Mutating a minibinder against the flagellar chaperone FliS

The target is the flagellar secretion chaperone FliS from the PVC group of bacteria, and the binder is a 66-residue miniprotein.

Target sequence: MIAQQYETQKVLSASPMELILMLYDGALRSLSQALAAFDLADDIERMNGIHEQLLRAQDFITELACSLDIERGGELAEQLNRLYEFMLHHLAVANSEKQRKPVEDVKSMLTELRNSWSQAMERVPREEQPEPVPVDRTGSFRISG

Starting binder: MSWDEDPPEILREVLDRLRALVGDAADDDDDDDDDDREEAVELFEYIRGRMRERGSETREFLANLA

Here is the predicted structure of the unmutated complex.
Amino acid sequence: MIAQQYETQKVLSASPMELILMLYDGALRSLSQALAAFDLADDIERMNGIHEQLLRAQDFITELACSLDIERGGELAEQLNRLYEFMLHHLAVANSEKQRKPVEDVKSMLTELRNSWSQAMERVPREEQPEPVPVDRTGSFRISG
Amino acid sequence: MSWDEDPPEILREVLDRLRALVGDAADDDDDDDDDDREEAVELFEYIRGRMRERGSETREFLANLA
């Protein structure tokens, strides 16, 4: 078993944004392996490889979509969610019809998004910690009712 | 679901918004409104907070998917 598992220690210590990048990288790795499976000569290995790797990629993308908070309703979050939904649909069609092109399209989109997030993480200051609001009085209460 | 949108156009818009976070497209000719950048930073920080809240589930997913 090759066990290209994410090592438990690395996952436990990853920062929140590192987790996001790990999800992107997992999806991209699965898409690359699906593309490689299209070139397998054995029909059974080819069909199983495409199926398994595309499903795995969809699992990573689904987890990315779960990381969004559409409840806040920002346009950027809605656009990201629409892109993830498109990718999930596009990959399902690619799997059903065994078509390489949609897989390449999704891989290209995810690559651009991943690179943009990585650059943003380098440029956004990593703190901006808000200061706690001091408050420590107010023993007031009613006795005379 | 709506599939009649143009996904490449949507992607470009998202990438443009993320470039505002980086703040150096080098061809900015309009910076009289910082609201786009602040909105993107707020989303980035909110996603960061959400991953702190559900990080256990995401970490379990990553550890088990291998």

The binder lays two helices against a mostly helical surface. On helix 1, I10, L11, V14, L15 and L18 cover a strip that includes target L76, L83, L113 and W117. Helix 2 runs past target M17, I20 and L23 to F60, with binder R50 and R59 hydrogen bonding to the target's backbone. Every structure and effect here is computed by a predictive model, not measured. Each round mutates the baseline, the best binder so far.

Round 1 makes L18F/I47T/A66I. Against the target, this form is predicted to perform better than the starting design, and it becomes the baseline. On helix 1, F18 keeps the leucine's contacts with target S116 and W117, offering them a broader, aromatic face. On helix 2, the smaller T47 holds target I20 and W117 but lets go of M17 and L68. Terminal I66 trades target Q5 for a faint touch on E7 and V11. The ring may fill its site better, but the gain belongs to the set.

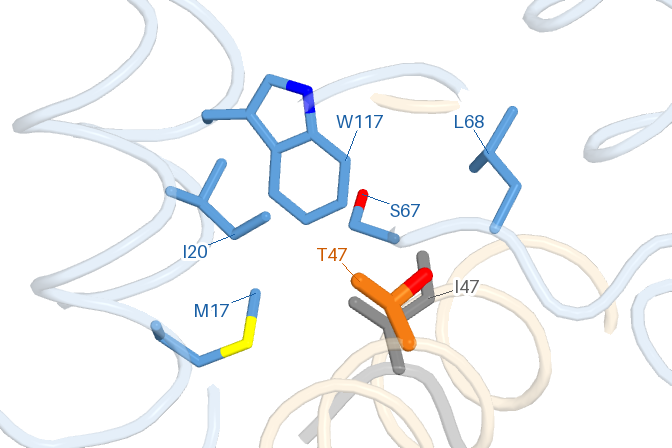
I47T near target M17, I20, S67, L68 and W117, with the old side chain gray, the new one orange and target residues blue. Only one of the repeated predictions is pictured each time, with dashes for its possible hydrogen bonds; some don't hold up in repeat predictions, and the text doesn't count them.

Round 2, F44I/M51L, is predicted to enhance affinity compared with the baseline, and both mutations carry forward. In helix 2, I44 gives up target M17 but keeps W117, A120, M121 and V124. L51 loses target L19 while holding P16, I20 and S67. Binder F18 now also reaches target A120. Compact aliphatic side chains may let the helices settle more comfortably.

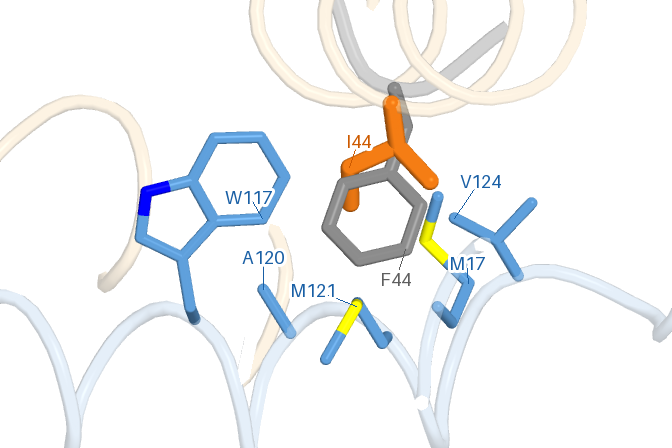
F44I with target M17, W117, A120, M121 and V124.

Round 3 applies I10L/L21Y/N64R, yielding a tighter binder in the model and a new baseline. L10 adds target R82 to its contacts with Q79 and L83. Y21, late in helix 1, lies on target A120 and R123 as the leucine did, and R64 finds no lasting partner. Binder L43, Y46 and R48 pick up contacts while I44 sheds some, so the benefit may come from a broader adjustment.

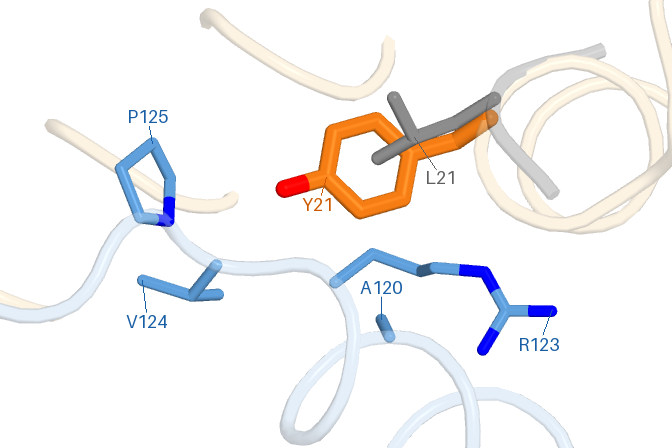
L21Y with target A120, R123, V124 and P125.

Round 4 makes P7R/R17S. This form is predicted to perform worse than the baseline and is dropped. Early in helix 1, R7 keeps target F86 and adds M109, but brings a charge to a nonpolar patch. S17 still touches target L76, yet loses the arginine's hydrogen bond to Q79. Either change could account for the decline.

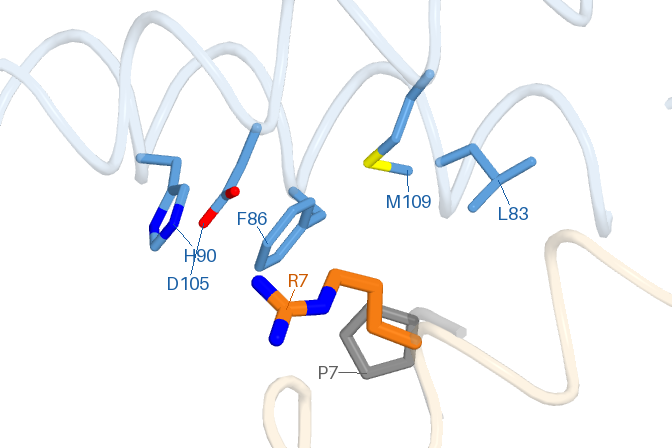
P7R with target L83, F86, H90, D105 and M109.

Round 5, L51F/R54M, is predicted to reduce affinity sharply, so the baseline stays. F51 extends the leucine's contacts to target L19 and L23, while M54 loses the salt bridge to target E63 and the packing on C66. Binder I44 also slips off target W117. The ring touches more, but perhaps by wedging helix 2 out of place.

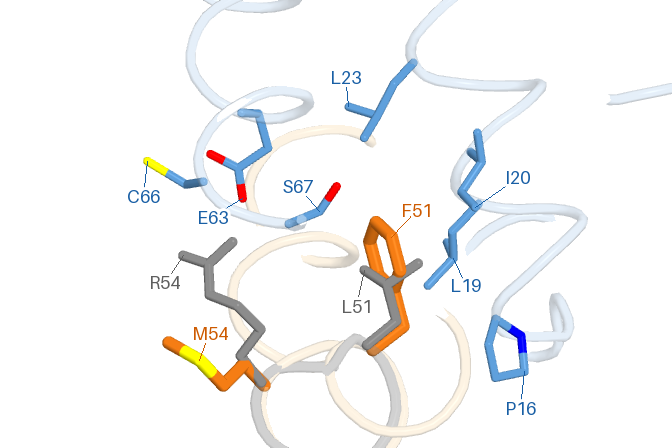
L51F/R54M with target P16, L19, I20, L23, E63, C66 and S67.

Round 6 applies Y46F/I66L, yielding a binder computed to be equivalent to the baseline, which is retained. F46 covers the same target loop residues as the tyrosine, D69, R72 and G73, suggesting that the hydroxyl adds little. L66 only grazes target E7 and V11, where the isoleucine rested on E7.

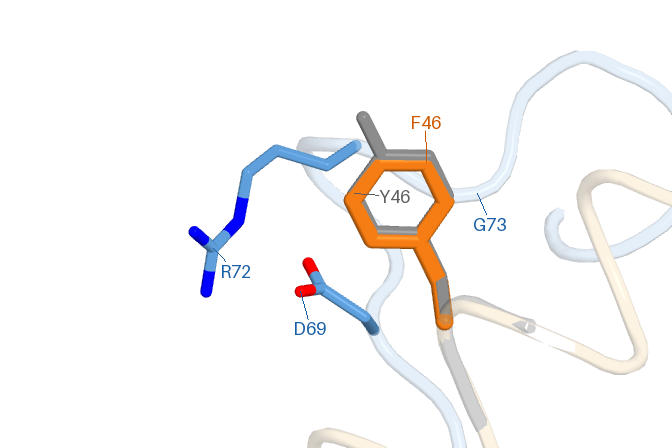
Y46F with target D69, R72 and G73.

Round 7 makes F18I/L65P. The predicted performance is far worse than the baseline's, and neither mutation is kept. I18 retains target S116 but loses W117 and A120. Near the end of helix 2, P65 loses the backbone hydrogen bond to target R56 and the packing on F60. Proline lacks an amide hydrogen and disrupts helices, so the damage plausibly comes from both sites.

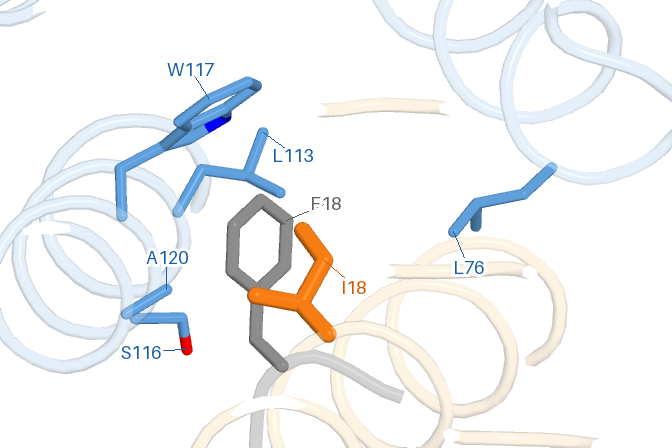
F18I with target L76, L113, S116, W117 and A120.

Round 8, L10I/F18M/Y46I, is expected to reduce affinity greatly and is discarded. Each new side chain loses a target partner: I10 loses R82, M18 loses A120 and I46 loses G73. All three are hydrophobic, which suggests that shape and reach matter beyond greasiness, although their shares cannot be separated.

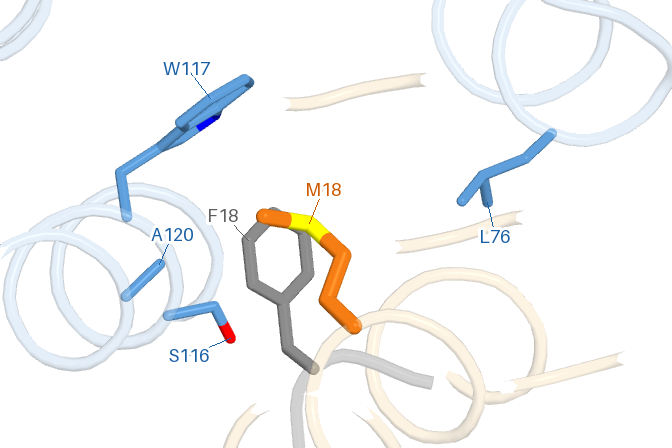
F18M with target L76, S116, W117 and A120.

Round 9 applies L10D/E13L/R59W, yielding a much looser binder in the model, so the baseline stands. D10 forms a salt bridge with target R82 but puts a carboxylate against L83. L13 swaps a hydrogen bond to target Q79 for packing. On helix 2, W59 keeps the backbone hydrogen bond to target V11 but loses those to L12 and A14. Arginine can donate to several carbonyls at once, which tryptophan cannot.

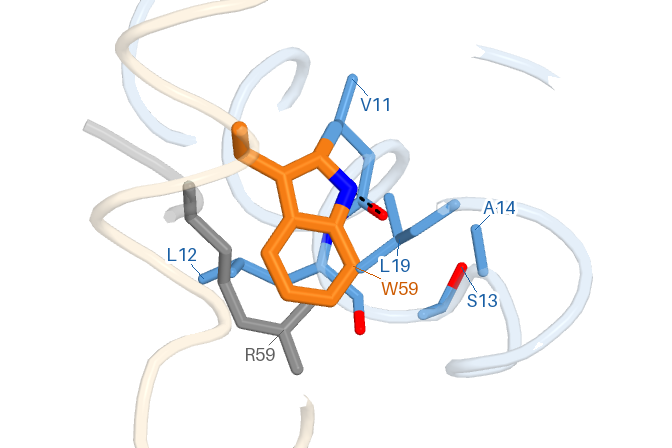
R59W with target V11, L12, S13, A14 and L19.

Round 10 makes P7L/L11F/L15R. This form is predicted to perform far worse than the baseline and is set aside. L7 adds target H90 and M109, F11 adds E112, and R15 exchanges packing on target E112 and L113 for a salt bridge to E112. Meanwhile binder I44 and R48 lose target W117 and V124, respectively. Extra bulk under helix 1 may shift the whole binder.

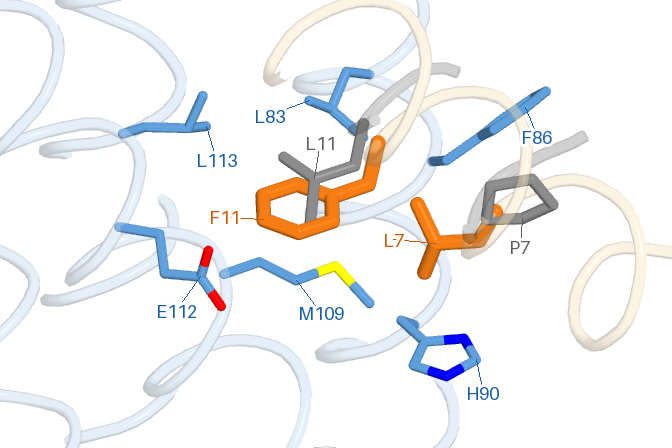
L11F and P7L with target L83, F86, H90, M109, E112 and L113.

Round 11, L11F/L51R/R54Y, is predicted to reduce affinity severely and is not kept. The model cannot place this variant with confidence, so its contacts are unknown. In the baseline, L11 sits on target L83, M109 and L113, L51 on P16, I20 and S67, and R54 pairs with E63. Crowding the first site and charging the second are plausible causes.

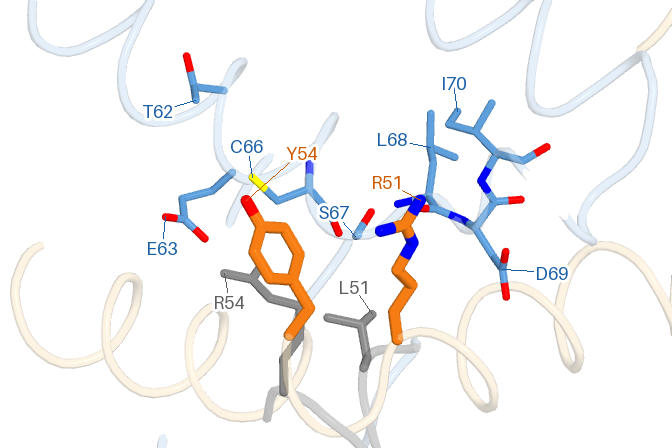
L51R/R54Y laid onto the earlier design's pose, with target T62, E63, C66, S67, L68, D69 and I70.

Round 12 applies D36E/R48L/L62A, yielding a predicted looser binder and leaving the baseline unchanged. Position 36 stays clear of the target. L48 keeps target P16 and M17 but loses V124 and the salt bridge to E127. Late in helix 2, A62 only brushes the patch where leucine packed on target V11, M22 and L23, probably leaving it underfilled.

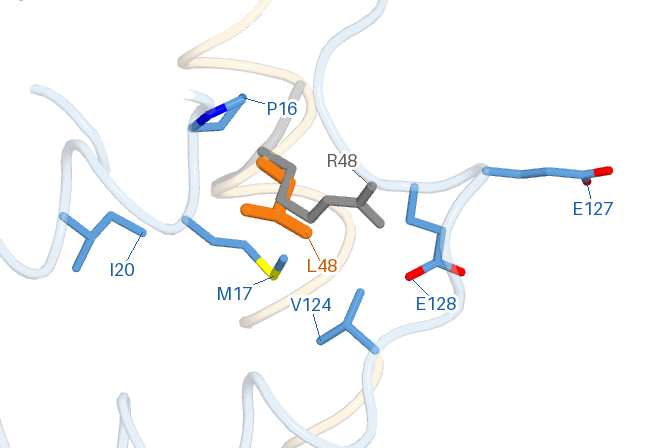
R48L with target P16, M17, I20, V124, E127 and E128.

Round 13 makes F18H/E42A/F61I. In the model this form performs far worse than the baseline, and it is dropped. H18 gains a hydrogen bond to target S116 but loses A120, and A42 keeps little contact with target G73. On helix 2, I61 retains only target E63, giving up L23, D59 and F60. The new polar bond apparently cannot offset the lost phenyl packing.

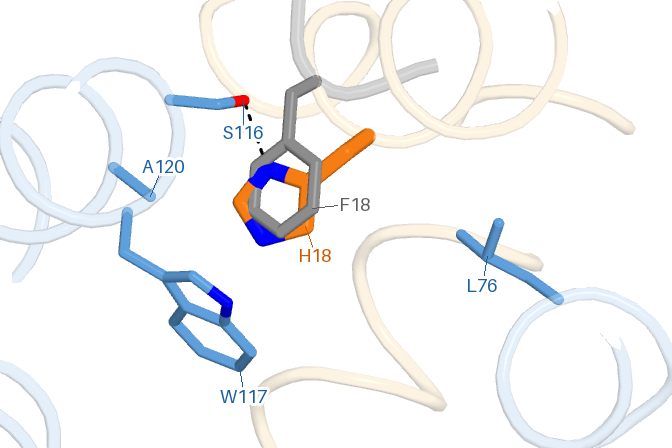
F18H with target L76, S116, W117 and A120.

Round 14, E13S/G49E/L65N, is predicted to enhance affinity and becomes the baseline. S13 gives up the hydrogen bond to target Q79, E49 has no steady partner, and N65 keeps the leucine's backbone bond to target R56 and packing on F60. These contacts do not explain the gain. Replacing glycine may steady helix 2, but that is untested.

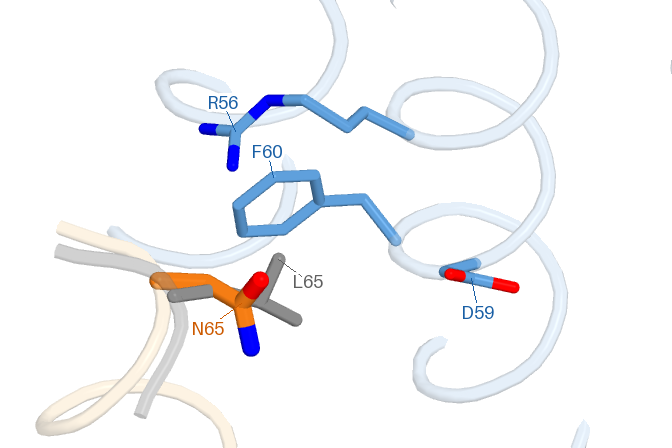
L65N with target R56, D59 and F60.

Round 15 applies L15K/Y21F/R54E, yielding a binder predicted to match the baseline, which stays. K15 loses target L113 but forms a salt bridge with E112. F21 keeps the tyrosine's contacts with target A120, R123 and V124. E54 loses target E63 and C66 altogether. Unless the effects cancel, the position 54 salt bridge is dispensable, which shifts suspicion in rounds 5 and 11 toward the accompanying mutations.

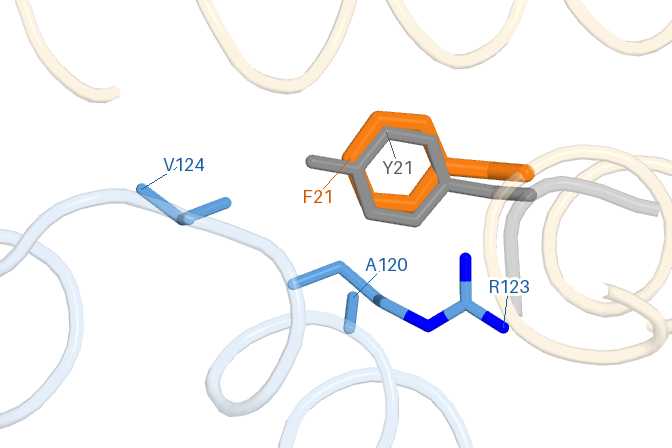
Y21F with target A120, R123 and V124.

Round 16 makes F18Y/F61Y. The modelled performance is worse than the baseline's, and both are discarded. Y18 loses target A120, while Y61 keeps its packing and adds a hydrogen bond to the backbone of target F60. Binder L43 also leaves target W117. At least one site seems to accommodate a hydroxyl poorly, perhaps because burying it is costly.

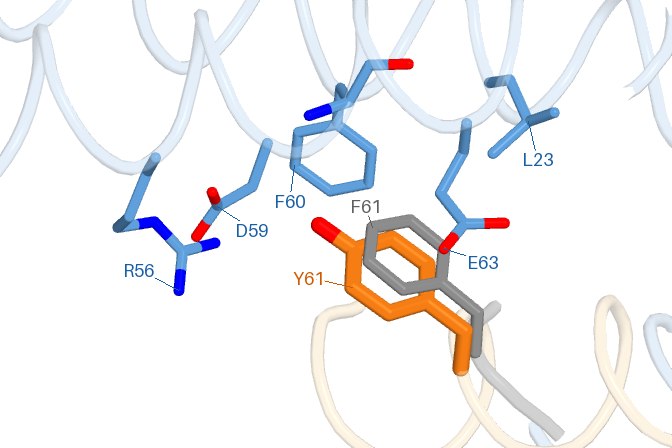
F61Y with target L23, R56, D59, F60 and E63.

Round 17, S2V/W3R/A63R, is predicted to preserve affinity, and the baseline is retained. In the N-terminal loop, position 2 remains unengaged and R3 loses the tryptophan's packing on target E85 and F86. On helix 2, R63 firms up a faint contact with target V11. The tryptophan's contacts come and go between rounds, so they probably contribute little.

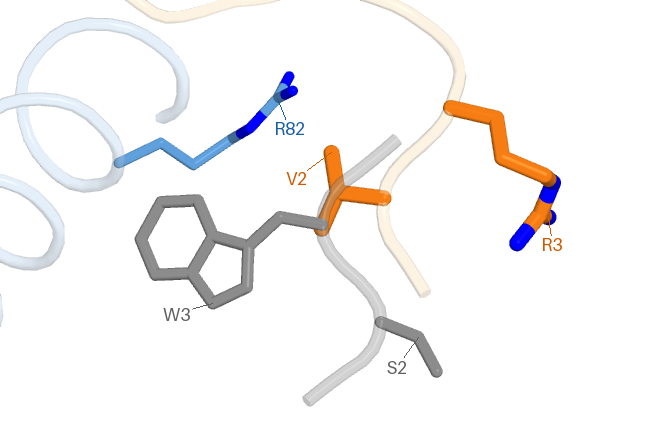
W3R and S2V with target R82, the old binder laid onto the new pose.

Round 18 applies R37A/L62A, yielding a looser binder in the model, and is not carried forward. Position 37 has no steady target contact either way. A62 keeps target V11 but loses L19, M22 and L23. As in round 12, the missing leucine is a likely cause, though R37A could act indirectly.

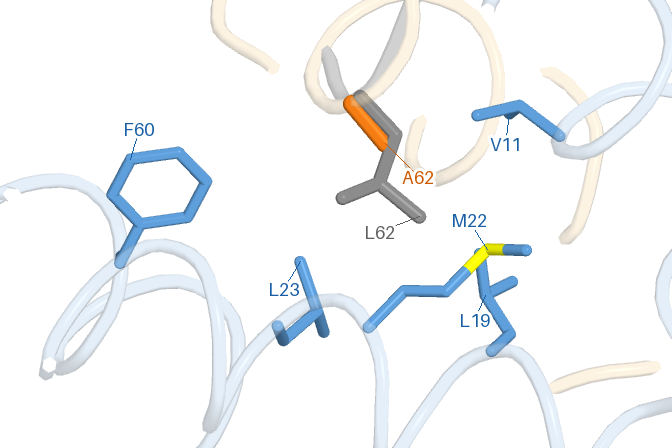
L62A with target V11, L19, M22, L23 and F60.

The best design overall comes from round 14 and carries I10L/E13S/L18F/L21Y/F44I/I47T/G49E/M51L/N64R/L65N/A66I. It is predicted to bind far better than the start, with a confidently modelled interface.

Final binder: MSWDEDPPELLRSVLDRFRAYVGDAADDDDDDDDDDREEAVELIEYTRERLRERGSETREFLARNI

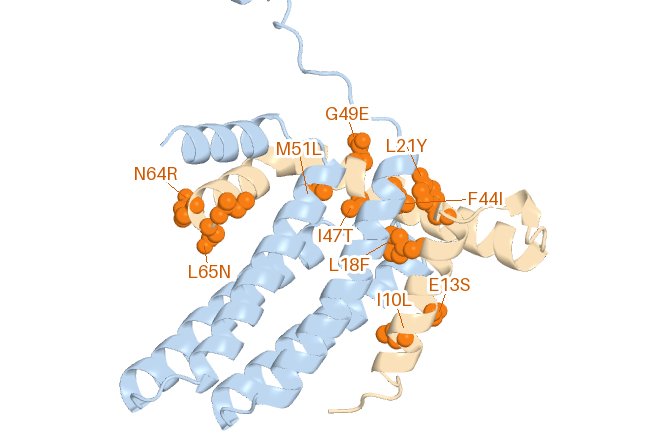
The whole final complex, with the target pale blue, the binder pale orange and the side chains that differ from the start as orange spheres.

The predictions favor a closely fitted hydrophobic face on both helices, though every preference is inferred from grouped mutations. On helix 1, they favor leucines at binder positions 10 and 11 over target L83, phenylalanine at 18 against target S116, W117 and A120, and either tyrosine or phenylalanine at 21. On helix 2, they favor compact I44, T47 and L51, an aromatic ring at 46 over the target's D69 to G73 loop, and F61 and L62 around target L23. The arginines worth keeping are binder R59, bonded to the target's backbone, and possibly R17 and R48. Binder R50 also bonds to that backbone but is never varied. Binder positions 3, 54 and 66 look more forgiving.

The predictions argue against extra bulk at binder positions 11 and 51, charge at 7, 10 or 51, replacing the phenyl rings at 18 and 61, trimming L62, and proline at 65. A new hydrogen bond or salt bridge does not reliably make up for a poorer hydrophobic fit.